Side-chain substitutions in a minibinder against a Rhodobacterales IclR-ED protein

The starting design is a 74-residue minibinder that lays a strand and a helix against an IclR-ED domain-containing protein from Rhodobacterales. All structures and binding effects described here are computed and await experimental testing.

Target sequence: MQSTLGKRNPLHSTSLGKALLAFRDDDEIRERLSKMEMKKLAPRTITDPDELFAQLMQARAQGYAEEIEESEAGLRCMAVPVLDHAGKSVAAISIAFPLIRFDETRKPEYVRLLTAAGRAASTALGYG

Starting design: DDDDDDPIRIRIFVGDDDDDDVVTIRLNEPPALPSLLRRLMRIPNRVPRILRRRDAGDVDDEDFEDLYDALDDD

Co-folded model of the target and the binder:
């Protein structure tokens, strides 16, 4: 009732897609970006592959991806990857908020809990 | 005509491409941290099973429905 099994997860604009891409090899990321149609979906959608690549490197360094009004106006979300035994992302977990309901002071707690779940799933896949 | 608030969403993507499956759970209120933790910690055991079945060509809608049910249960 509160959920759907969705079909579309644009990789350039969702935090889920960014978390997936950020934990792939650089050569794979560059190849995928070169073939990707980066449609403008919302006010802040990134449509420049070089800009997206830079954000993916930041996500990799900090351990989570985020987007603010890139997939949907008024939406903000954060995501973590789930890694297989080789450290390659194979899934992602996110929490998304209406922008006006997002409490920045709670962000570290959300990131910590998402990271714990992503790490546990990754460990179950042999990562680590 | 849409007078509802946008919900908070917990989403899980399992796959490799933009047409692979996403499970979305909608919450009307920000969850308390213990509740959020309990929901999130039901994911770790289910994702590996879905991935193994996907790799074997056996994954179906019931695999994702199990994940949805687990996340919807507070």

The binder's first strand pairs with the backbone of target Ala92, Ser94 and Ala96. Its first helix covers a largely nonpolar surface running from target Tyr110 to Leu125, while its second strand and second helix meet the target's N-terminal loop. Each variant alters the baseline, meaning the best binder so far.

The first variant combines I10L and G15F. Binder Ile10 grazes target Ser94 and Ile95, and binder Gly15 forms a backbone hydrogen bond with target Val90. Predicted binding is much weaker, and no reliable pose emerges. The loop may lack room for a ring, although the two effects cannot be separated.

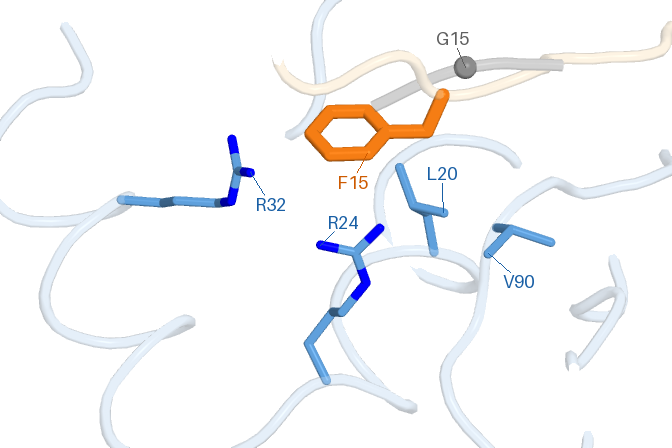
G15F near target Leu20, Arg24, Arg32 and Val90, with the old residue gray, the new one orange and target residues blue. The close-ups each come from a single predicted structure, whose polar contacts are dashed; only those that persist from model to model count as bonds in the text.

I25R changes a second-strand residue with no persistent target contact, and Y68F changes a tyrosine that hydrogen-bonds to the backbone of target Gln2 and touches Ser3. The modelled interaction gets much weaker, leaving the binder's placement uncertain. A charge replacing isoleucine could disturb the binder's own fold.

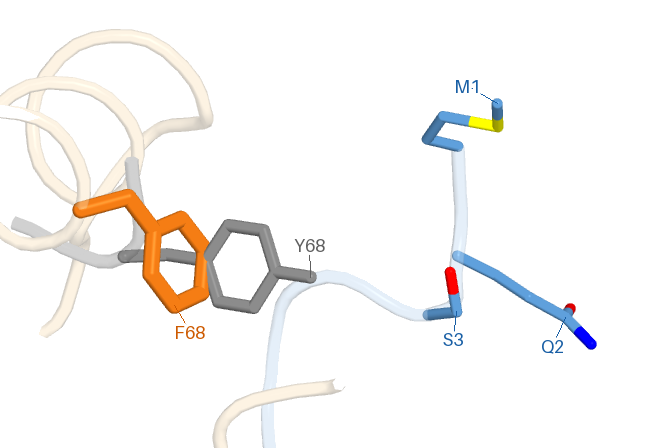
Y68F beside target Met1, Gln2 and Ser3.

E29Q and I43M replace a loop glutamate that brushes target Arg101 and a helix isoleucine resting on target Ile93. The pair is predicted to destabilize the complex greatly. Neither new residue holds a contact, and binder Leu36 loses target Ile95 and Tyr110, suggesting that the helix sits less well.

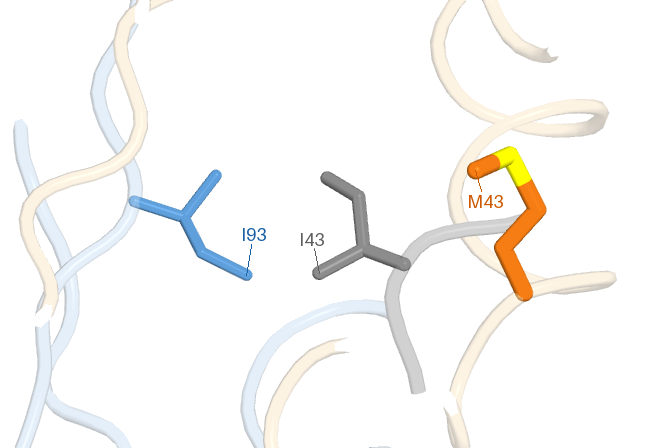
I43M with target Ile93.

I10L next accompanies P44G, which replaces a helix proline lying against target Ala120 and Ala121. This variant is predicted to bind more weakly. Binder Leu10 now packs against target Ile95, but binder Gly44 only skims target Ile93 and Ala121. Glycine probably leaves this nonpolar patch underfilled.

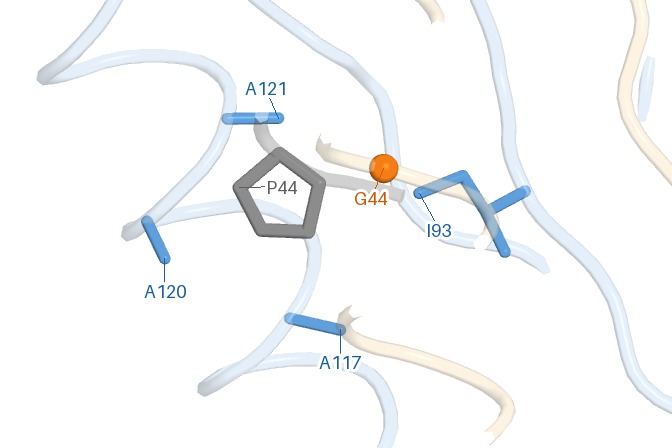
P44G facing target Ile93, Ala117, Ala120 and Ala121.

D5M alters a loop residue without a stable contact, while R11F replaces a strand arginine that touches target Leu16 and pairs with Ser94. Expected binding falls sharply, and the complex has no dependable pose. There are thus no new contacts to explain the loss.

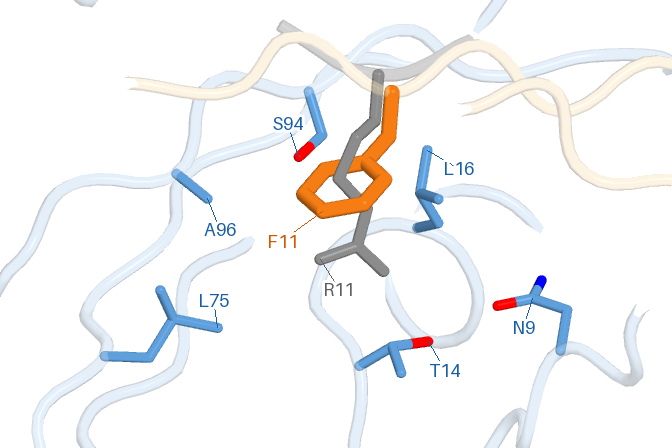
R11F among target Asn9, Thr14, Leu16, Leu75, Ser94 and Ala96.

N28E changes a loop residue with a backbone hydrogen bond to target Arg101, and D72E a second-helix residue with no lasting contact. The modelled interaction gets weaker. The hydrogen bond disappears, and the new glutamates merely graze target Arg101 and Gln2, respectively. The added charge apparently finds no salt bridge.

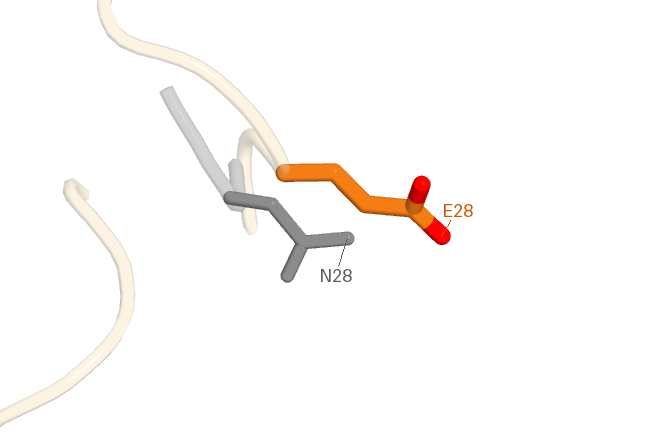
N28E, with no target residue near enough to be drawn.

In the variant with D16N and R26I, the original aspartate forms salt bridges with target Arg24 and Arg32 near the like-charged Glu28, and the original arginine lightly touches target Gln2. The substitutions are predicted to destabilize the complex. Binder Asn16 hydrogen-bonds to both target arginines, and binder Ile26 rests on target Gln2. Losing the salt bridges may cost more than relieving the repulsion gains.

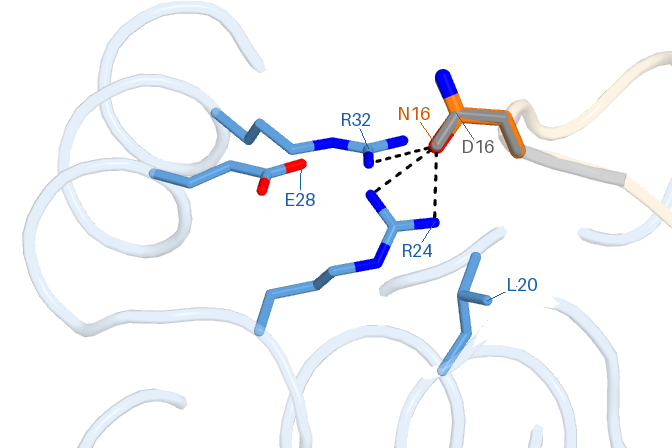
D16N near target Leu20, Arg24, Glu28 and Arg32.

N28Q and P44F alter the loop link to target Arg101 and the helix contact with target Ala120 and Ala121. Binding is predicted to weaken. Binder Gln28 keeps the backbone bond, and the phenylalanine reaches target Val82, Ala91, Ile93, Ala121 and Leu125. However, binder Leu33 and Leu36 lose contacts, so the ring may displace the helix's other end.

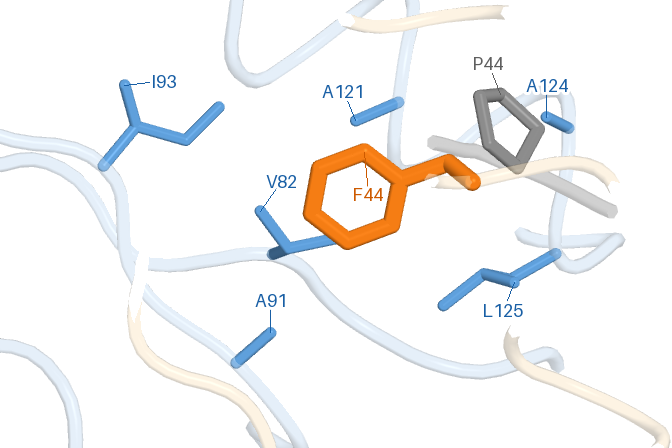
P44F with target Val82, Ala91, Ile93, Ala121, Ala124 and Leu125, the old binder superimposed on the new pose.

P48A replaces a helix proline on target Ala124 and Leu125, and Y68H the tyrosine on target Gln2 and Ser3. The variant is predicted to bind more tightly and becomes the baseline. The alanine keeps the proline's contacts, whereas the histidine has no steady partner. Binder Arg52 gains a hydrogen bond to the backbone of target Ala124, and binder Phe13 reaches target Leu11. Alanine plausibly makes the helix more regular, though neither substitution is tested alone.

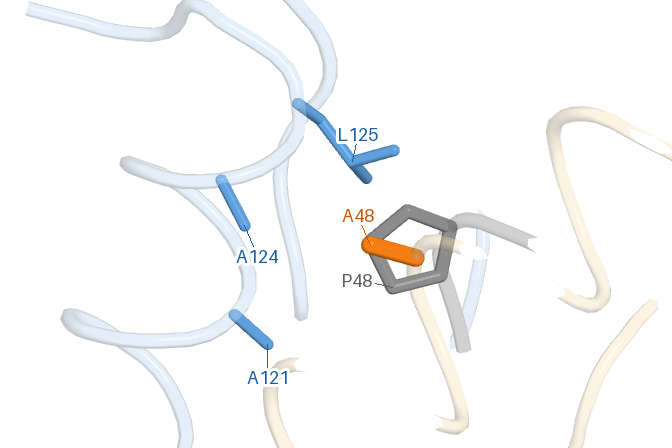
P48A against target Ala121, Ala124 and Leu125.

R26K changes a strand residue that now lacks a stable contact, and E29L the glutamate at the edge of target Arg101. The computed interaction weakens. Neither new side chain gains a partner, while binder Ile8 loses target Ile95, binder Asn28 loses its bond to target Arg101, and binder Leu33 loses target Leu113. The effect appears indirect.

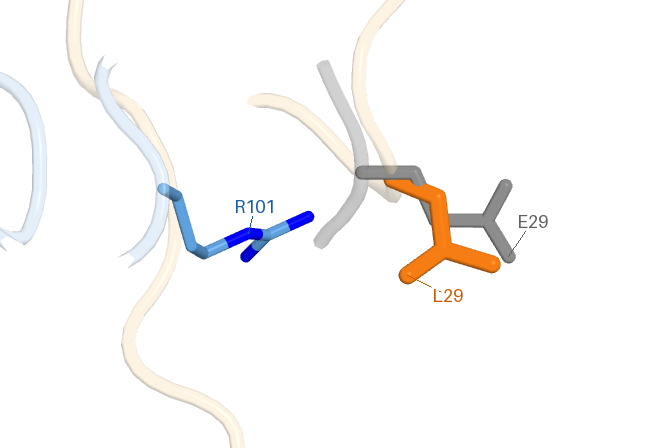
E29L beside target Arg101.

F13L replaces a strand ring nestled among target Asn9, Leu11, Leu16 and Leu20, while I43T replaces the isoleucine on target Ile93. This design is predicted to bind far more weakly. The leucine retains strand pairing but misses target Leu11, and the threonine holds no contact. Reduced hydrophobic bulk at either site could be responsible.

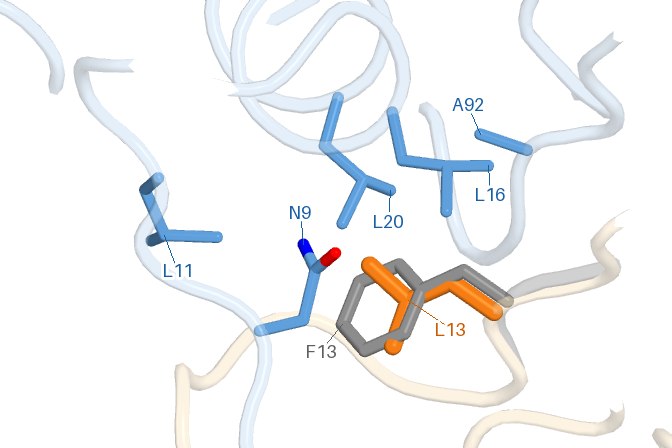
F13L among target Asn9, Leu11, Leu16, Leu20 and Ala92.

R11S and N28Y change the arginine on target Leu16 and the asparagine bonded to target Arg101. Predicted binding is essentially unchanged, and the baseline stays. The serine gives up target Leu16 but still pairs with Ser94, and the tyrosine only brushes target Arg101. Binder position 11 therefore seems to contribute mainly through its backbone.

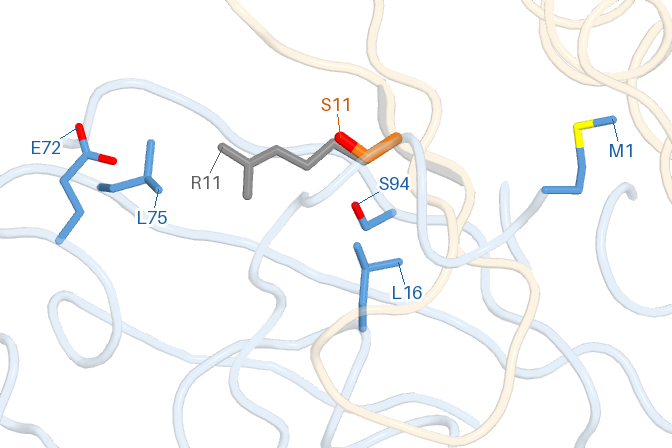
R11S with target Met1, Leu16, Glu72, Leu75 and Ser94.

D18E lengthens a loop residue whose backbone pairs with target Asn9, and M41G removes a helix side chain lying on target Ala117. Together they are predicted to stabilize the complex, and both enter the baseline. The glutamate keeps the backbone bond, while the glycine makes no steady contact. Binder Ile10 and Pro31 now meet target Ile95 and binder Ile8 reaches target Pro98, although binder Ile43 eases off target Ile93. Removing the methionine may let the binder settle differently, but its share is not isolated.

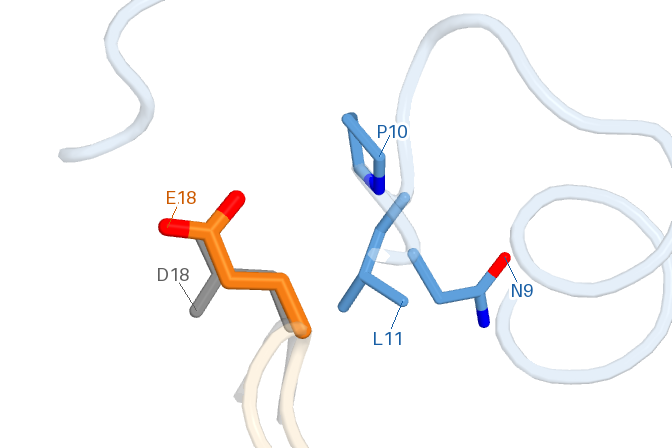
D18E alongside target Asn9, Pro10 and Leu11.

N28P revisits the link to target Arg101, and D61E changes a second-helix residue that grazes target Gln2. The modelled interaction is about as strong as before, and neither is retained. Proline preserves the backbone hydrogen bond, which suggests that this bond does not need asparagine's side chain.

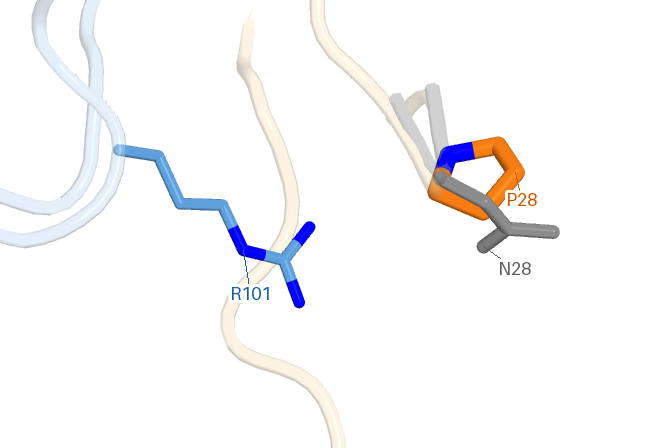
N28P near target Arg101.

V23L enlarges a second-strand residue with no regular partner, while N45G replaces a helix residue that skims target Ala124. A large destabilization of the complex is predicted. The second strand gains backbone bonds to target Thr4 and Gly6, but binder Ile8 and Ile10 lose target Ile95. The glycine, now out of contact, may loosen the helix, or the new pairing may pull the first strand away.

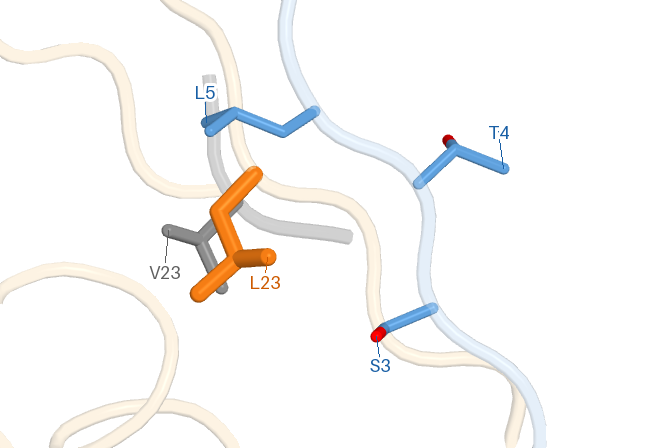
V23L next to target Ser3, Thr4 and Leu5.

L33H changes a helix leucine on target Glu109 and Leu113, and I43L an isoleucine now only lightly touching target Ile93. The modelled interaction becomes much weaker. Histidine keeps those contacts and the new leucine packs against target Ile93, yet binder Ile8 and Ile10 again lose target Ile95. Local fit in the helix seems to come at the strand's expense.

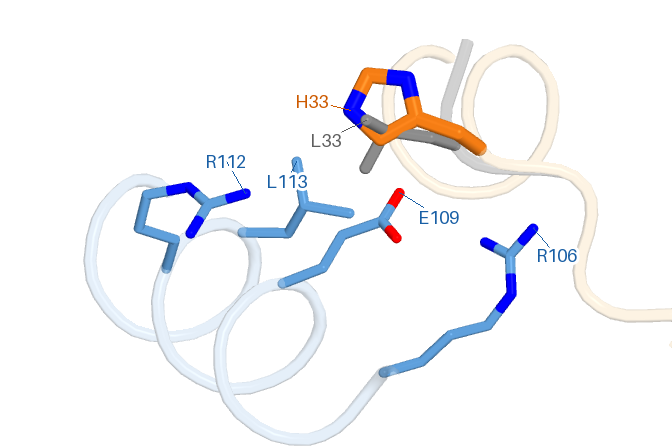
L33H with target Arg106, Glu109, Arg112 and Leu113.

The best design carries D18E, M41G, P48A and Y68H. It is predicted to bind much more tightly than the starting design, with a confidently modelled interface.

Final design: DDDDDDPIRIRIFVGDDEDDDVVTIRLNEPPALPSLLRRLGRIPNRVARILRRRDAGDVDDEDFEDLHDALDDD

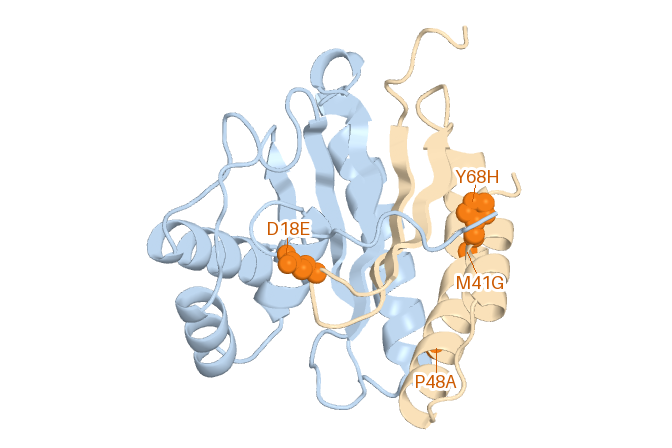
The final complex, with the target pale blue, the binder pale orange and side chains that differ from the start as orange spheres.

The predictions favor a binder strand paired with target Ala92, Ser94 and Ala96, with isoleucines at binder positions 8 and 10 covering target Ile95 and an aromatic ring at binder position 13 among target Leu11, Leu16 and Leu20. They also favor an acid at binder position 16 facing target Arg24 and Arg32, and the best model has salt bridges from binder Arg9 and Glu29 to target Glu72 and Arg101, respectively. Along the binder helix, leucines at 33, 36, 37, 40 and 51 cover the nonpolar surface, with proline at 44 and alanine at 48 fitting against target alanines. Binder position 41 can do without a side chain, and 28 accepts some variety.

Because the substitutions come in pairs, the cautions are tentative. The predictions disfavor phenylalanine at binder positions 11, 15 or 44, glycine at 44 or 45, replacing Ile43, and gaining peripheral contacts at the cost of the packing around target Ile95.